# Designing a minibinder for a Corynebacterium ImmA/IrrE metallo-endopeptidase

How can a small protein grip a surface that mixes exposed backbone, hydrophobic patches and charged side chains? Polar groups that give up water need new hydrogen-bond partners, while nonpolar groups need a close fit. This is the problem posed by the target, an ImmA/IrrE family metallo-endopeptidase from Corynebacterium.

Target sequence: MLTIDNLEDLAISLGVTLCTHVGGKKGLWNTPRRAISIRRGLHPVAHLCTLAHEVGHAALGHDSAAVGWWRAKQELAANRWAARQLITIEEYAAAERVHPSLSGVAHELGVTVFMVEAWQEMYQSGTYARFLMDA

Starting 82-residue minibinder: STREELKARLRELKEAYPVEKLFPDSRNAIVLSDAELREFAREAGYSEDWMDEDDDDDFLENLSDDELRSYLDELERKAAAQ

A model of the two together, with the target as the first chain:
């Protein structure tokens, strides 16, 4: 499982500066500065998922000034990037076999329910597209 | 009640063992002042909605009491390993 330490190491390898803040949004990406700020006081699972999302913006070269549907597209991509980093299909399958609920799966995987949902949407979308190509 | 006891336990753990201590990689040591945060947001090009605090407790709201207890037990084990 990817850890906060591993994500911070990755961010630094991408040339990203890390800081924290009080209040406001959980996470902020600043393109001109190449910096991530995470809101203090998050519980560790929320912190992990928020950090993964912001590192996704850095890894994908996103523009923090984007607005409208362009911002929405960037947010979706960062969510999918984070889900790919935090959840493998093997981990997901194992968790799903023993947990009947999203909360149980999320707890087993050590991620937020939102992150499990992002992973499911990404996986189902890819599976659906591949299924259509094979039909 | 059990749920309120678990929430109180989480609050205590977050105060005694903030994420920076539980995950001692600590490259995330800098705390922006209010002025620095506003400049950070301005440089980034954010609208004023970045000031609206979004909710971080969806994880907790969706966990059963047993799941939350298990999560708290894991956090305590990690804190003890520090």

All structures and outcomes here are computed predictions, plausible but untested by experiment. Each trial mutates the current lead, the best binder design so far, which at first is the starting design.

## Trial 1: N to M at position 28, E to Y at 39, A to Y at 44, E to N at 67

Is predicted binding increased, decreased or unchanged by these mutations?

Greatly decreased. In the current lead, N28 hydrogen-bonds to the backbone of target C19, A44 uses its backbone to bond with target S64 and A65, and E67 rests against target H107. The variant cannot be placed reliably on the target, so no single mutation or lost contact can be blamed.

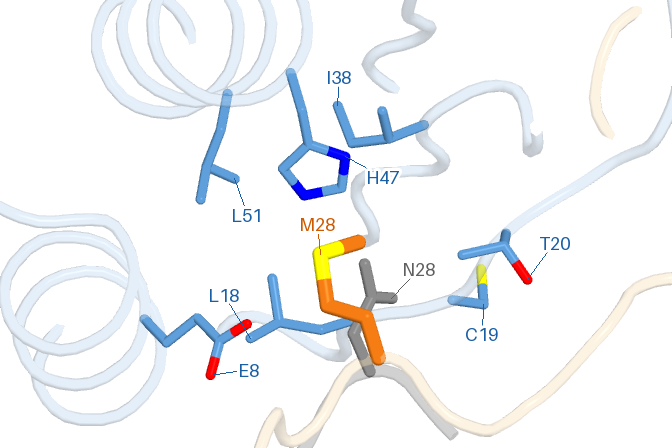
N to M at position 28 near target L18, C19 and T20, with the old side chain gray, the new one orange and target residues blue. Here and below, any dashes link polar atoms that lie close in one sampled model; the text counts only contacts that most of the models share.

## Trial 2: V to Q at position 31, L to W at 32, N to S at 62, Y to V at 71

Would ordering this variant be expected to give me a better binder?

No, a worse one. Binder W32 keeps the backbone pairing with target T20 and adds a hydrogen bond to target S37, but loses leucine's contact with target H21. Binder Q31 and S62 retain their predecessors' partners. Losing H21 may matter, though the mutations cannot be separated.

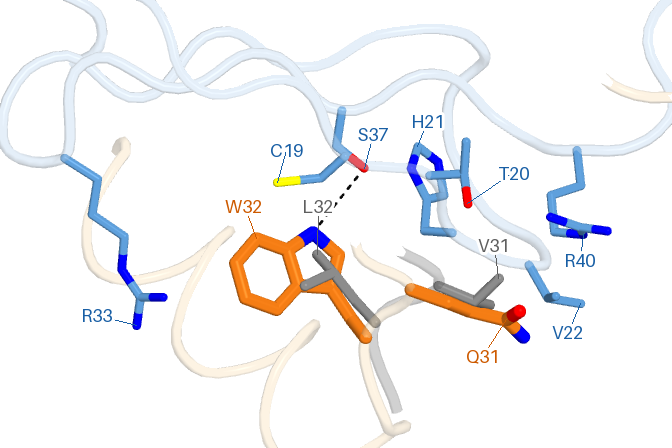
L to W at position 32 and V to Q at 31, near target T20, H21, S37 and R40.

## Trial 3: F to D at position 40

Is this variant predicted to bind less well than the current lead?

Yes, less well. Binder F40 covers target L28, N30, R33, A35 and S37. Aspartate gains a hydrogen bond to N30 and a salt bridge with R33, but leaves A35 and S37. The polar gains apparently cannot replace the ring's broad packing.

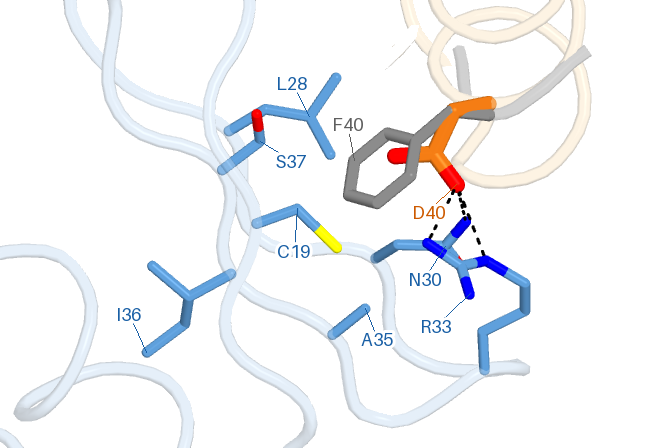
F to D at position 40, among target L28, N30, R33, A35 and S37.

## Trial 4: Y to W at position 46

Is tryptophan here modelled as affinity-enhancing, affinity-reducing or neutral?

Neutral. Like tyrosine, it lies against target L28 and hydrogen-bonds to the backbone of target W29. Both side chains combine a ring with a hydrogen-bond donor, and tryptophan's added reach to target R71 brings no evident benefit.

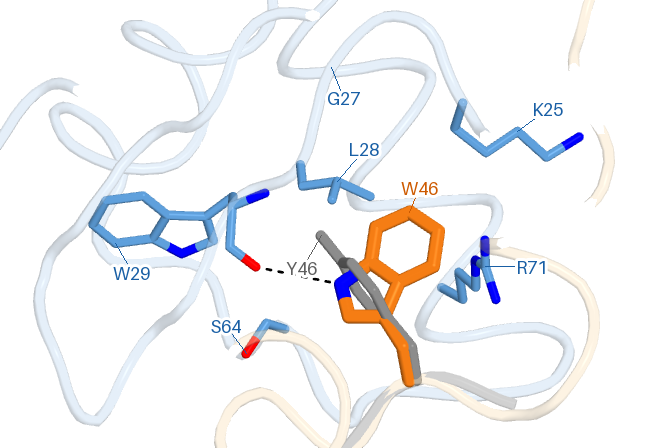
Y to W at position 46, beside target L28, W29 and R71.

## Trial 5: E to L at position 39

Does leucine raise predicted binding, lower it or leave it unchanged?

It leaves it unchanged. Both glutamate and leucine only graze target R33, which suggests that this helix position is too peripheral for its charge to count.

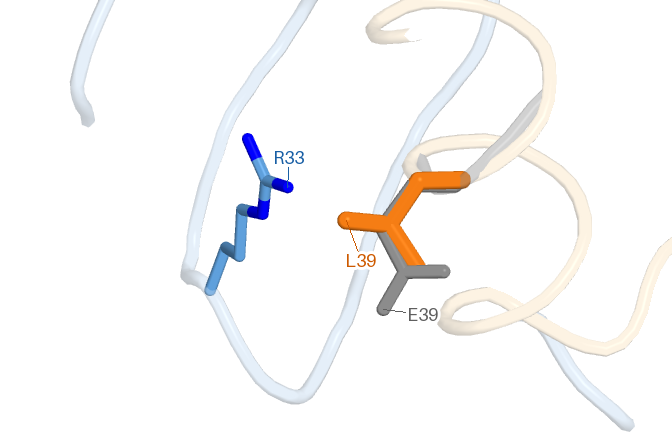
E to L at position 39, near target R33.

## Trial 6: D to E at position 25

Should I expect a better binder if I order this mutation?

No, an equivalent one. Aspartate has no consistent partner, whereas the longer glutamate forms a salt bridge with target R40. Nearby contacts rearrange, however, and binder I30 loses a hydrogen bond to target T20, perhaps cancelling the gain.

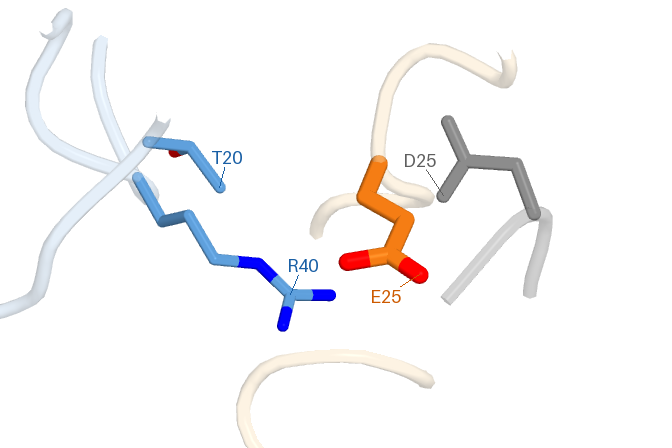
D to E at position 25 near target T20 and R40, with the old binder overlaid on the new pose.

## Trial 7: Y to L at position 46

Would leucine here weaken predicted binding?

No, the variant is expected to bind about as well. Leucine gives up the hydrogen bond to target W29, keeps contact with target L28 and also meets target S64. Since tyrosine, tryptophan and leucine fare alike, covering L28 may matter more than that bond.

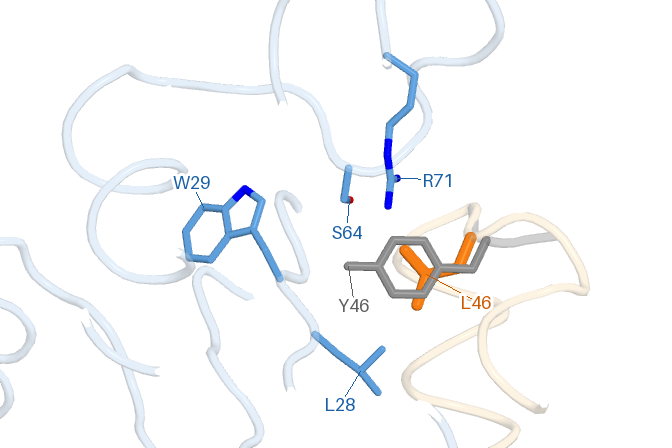
Y to L at position 46, beside target L28, W29 and S64.

## Trial 8: D to E at position 54

Does this mutation enhance computed affinity, reduce it or have no effect?

It enhances it. Aspartate only brushes target G24, K25 and R39, while glutamate settles against G24 and R39. Binder D55 and D56 also gain bonds to target K26. The extra methylene probably helps this acidic loop fit a basic patch. The variant becomes the current lead.

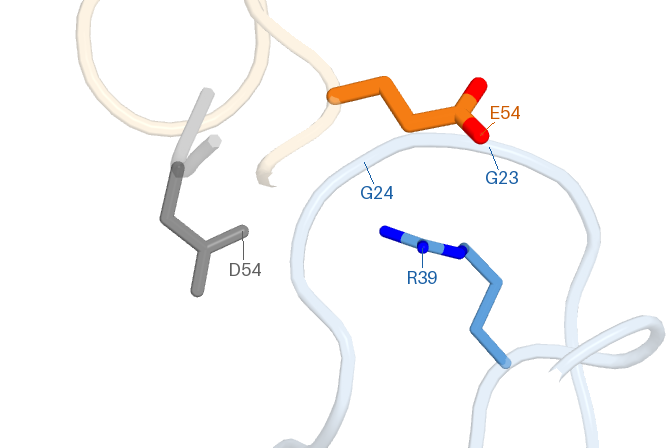
D to E at position 54 near target G23, G24 and R39, with the old binder overlaid on the new pose.

## Trial 9: L to H at position 32, L to Y at 37, D to Q at 55, N to L at 62

Together, do these increase predicted binding, decrease it or leave it alone?

They increase it. Binder Y37 keeps target H21, reaches target G24 and L28, and hydrogen-bonds to the backbone of target K25. Binder L62 extends its contact from target V113 to S103 and A106. Binder H32 preserves leucine's contacts, while Q55 loses salt bridges to target K26 and R39. Broader packing plausibly outweighs that loss, though no mutation is isolated. All four join E54 in the current lead.

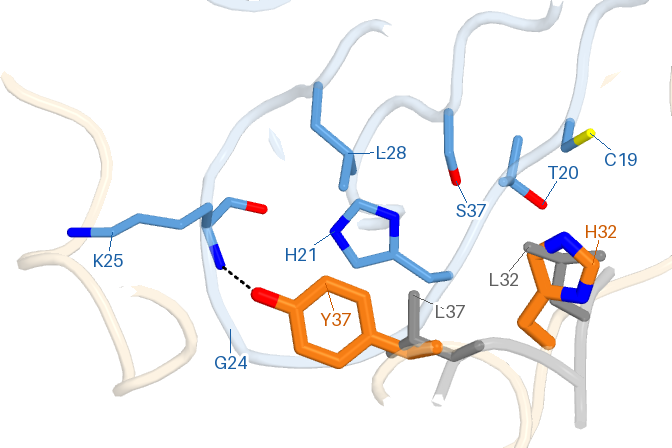
L to H at position 32 and L to Y at 37, near target C19, H21, K25 and L28.

## Trial 10: A to E at position 44

Would an order for this variant bring a better predicted binder?

No, a far worse one. Glutamate makes a side-chain hydrogen bond to target S64, but alanine's backbone bonds to target S64 and A65 disappear. A small side chain probably lets this part of the helix approach closely enough to form them.

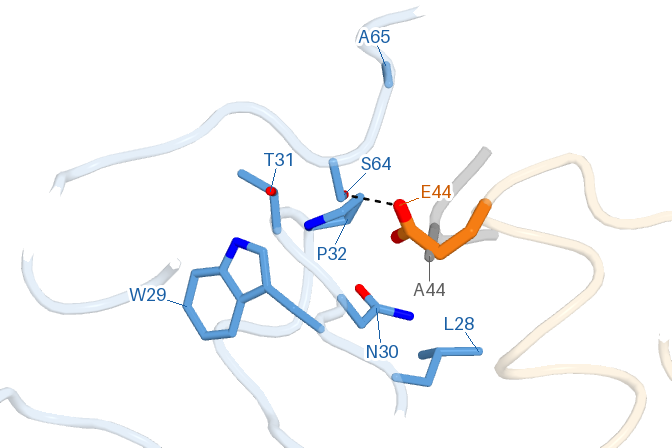
A to E at position 44, near target N30, S64 and A65.

## Trial 11: D to Y at position 25, N to Y at 28, F to T at 40, Y to L at 71

Is this combination expected to bind less well than the current lead?

Yes, much less well. Both new tyrosines find partners, including target T20 and H47. However, binder T40 retains only its backbone bond to target N30, and binder L71 lets go of target H43 and P44. Losing F40 is a likely contributor, given trial 3, but the other mutations may add to the damage.

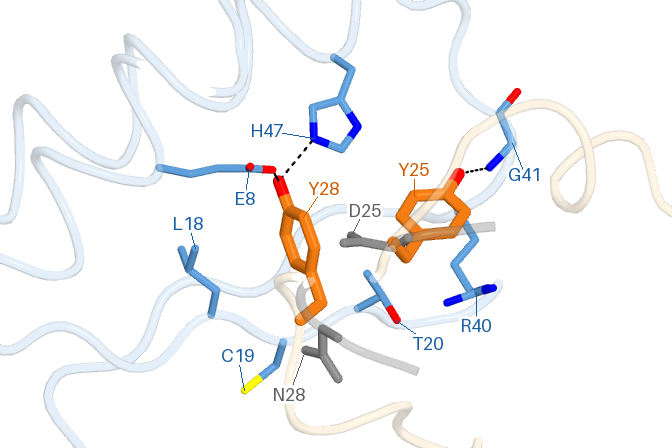
N to Y at position 28 and D to Y at 25, near target E8, T20, R40 and H47.

## Trial 12: E to Y at position 20

Is the predicted effect affinity-enhancing, affinity-reducing or neutral?

Affinity-reducing. Either residue merely skims target R40, so local contacts do not explain the result. Elsewhere, binder F23 and E54 lose backbone bonds to target R40 and G24 respectively, which may indicate an indirect effect.

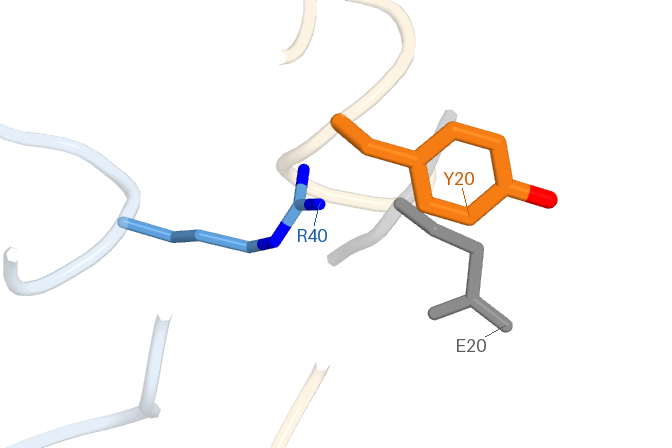
E to Y at position 20, near target R40.

## Trial 13: A to R at position 44, M to T at 51, E to S at 53, L to Q at 60

Does modelled binding rise, fall or hold steady?

It falls sharply, and no dependable bound arrangement emerges. In the current lead, E53 forms a salt bridge with target R39 and L60 touches target H43, while M51 hardly engages. A bulky replacement for binder A44 is a reasonable suspect after trial 10, but its share is unknown.

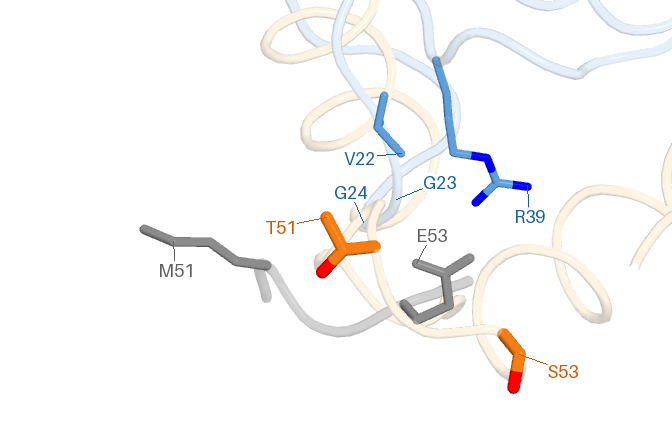
E to S at position 53 and M to T at 51 near target G23, G24 and R39, with the variant overlaid on the earlier pose.

## Trial 14: N to G at position 28

If I order the glycine variant, is a better binder predicted?

Yes, a better one. Asparagine's backbone bond to target R40 goes, and glycine has no lasting partner. Yet binder R27 gains contact with target I12, and binder I30 with target C19. Glycine allows unusual backbone angles, so it may help its neighbors settle. G28 is carried into the current lead.

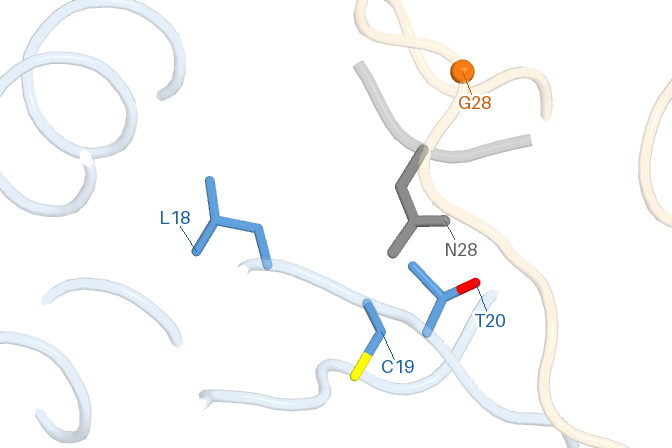
N to G at position 28, near target L18, C19 and T20.

## Trial 15: E to Y at position 54

Would tyrosine here be predicted to bind less well?

Yes, far less well. It touches target G23 and R39 but loses glutamate's salt bridge with R39 and hydrogen bond to the backbone of target G24. Together with trial 8, this suggests that the position needs both reach and negative charge.

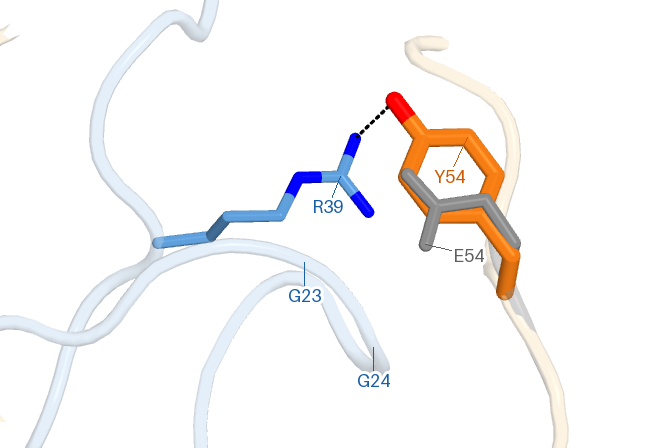
E to Y at position 54, beside target G23, G24 and R39.

## Trial 16: V to N at position 31

Is asparagine expected to enhance affinity, reduce it or be neutral?

To reduce it. Valine sits lightly against target T20, V22 and R40. Asparagine hydrogen-bonds to T20, but binder I30 loses a bond to that residue, and binder A29 loses one to R40. The new bond seems to come at its neighbors' expense.

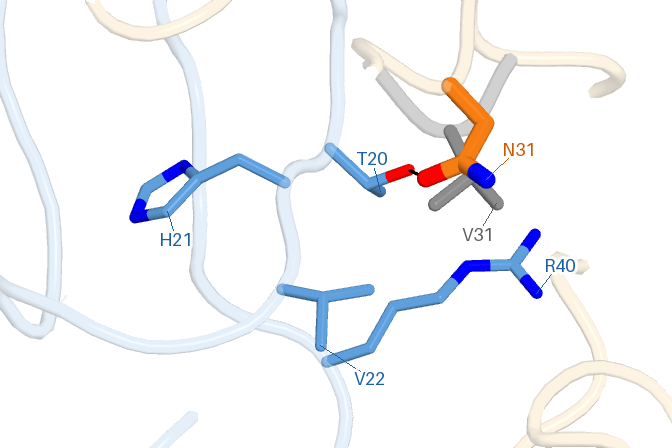
V to N at position 31, near target T20, V22 and R40.

## Trial 17: F to A at position 23, Y to S at 46, D to E at 56 and 57

Is computed binding increased, decreased or unchanged?

Strongly decreased, and the binder shifts on the target. Binder A23 loses target G41, S46 scarcely reaches target L28, and E57 leaves target L42 and H43. Binder E56 does gain a salt bridge with target R39. Removing both rings may be costly, but the shift obscures individual effects.

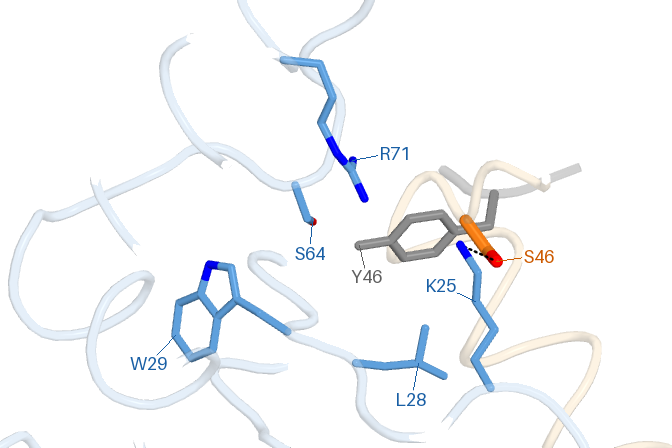
Y to S at position 46, near target K25, L28 and R71.

## Trial 18: E to D at position 20

Would ordering this one improve on the current lead's predicted binding?

No, it is expected to be equivalent. Aspartate forms a salt bridge with target R40, which glutamate only grazes, while binder Y37 loses contact with target G24. Salt bridges compete with water, so the net gain may be small. The mutation is not kept.

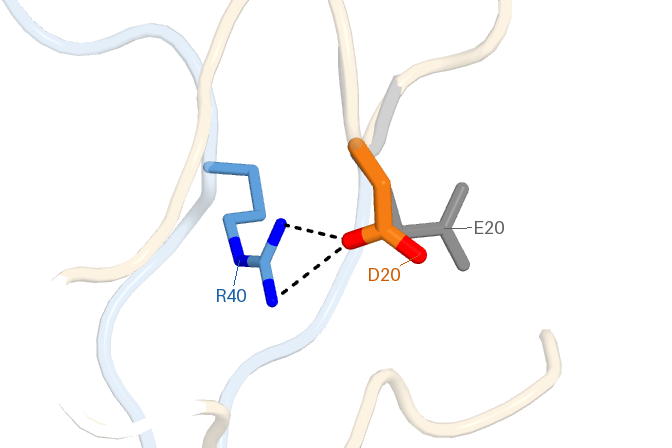
E to D at position 20, near target R40.

## Which design comes out best?

The design from trial 14 does, and it is predicted to bind far better than the start, with a confidently modelled interface. It carries N to G at position 28, L to H at 32, L to Y at 37, D to E at 54, D to Q at 55 and N to L at 62.

Final sequence: STREELKARLRELKEAYPVEKLFPDSRGAIVHSDAEYREFAREAGYSEDWMDEEQDDDFLELLSDDELRSYLDELERKAAAQ

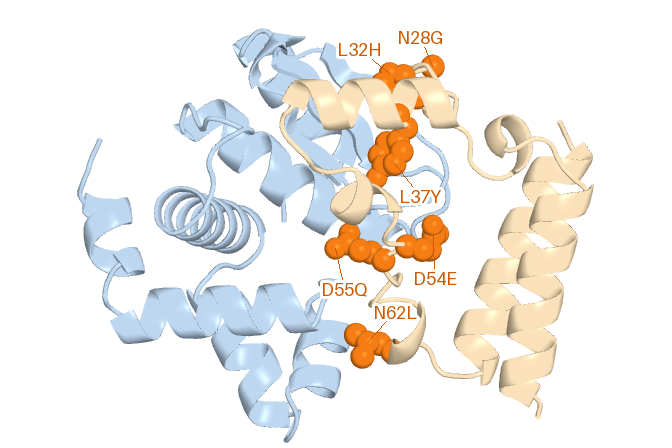
The final complex, with the target pale blue, the binder pale orange and side chains that differ from the start as orange spheres.

## What does this target want from a binder?

The predictions favor close backbone contact. Binder I30 and H32 pair with target T20, and a small A44 bonds with target S64 and A65. Glycine suits binder position 28, apparently by helping the surrounding loop fit.

They also favor broad packing around target L28. Binder position 40 does better with phenylalanine than with aspartate, while 46 accepts tyrosine, tryptophan or leucine. Binder Y37 and L62 widen the interface, although their benefit appears only within a group of mutations. Charge counts most clearly at binder position 54, where glutamate reaches target R39.

The predictions argue against enlarging binder A44, making F40 small and polar, putting asparagine at 31, or putting tyrosine at 20 or 54. A new hydrogen bond or salt bridge is a poor guide by itself, and needs weighing against the packing and backbone bonds it displaces.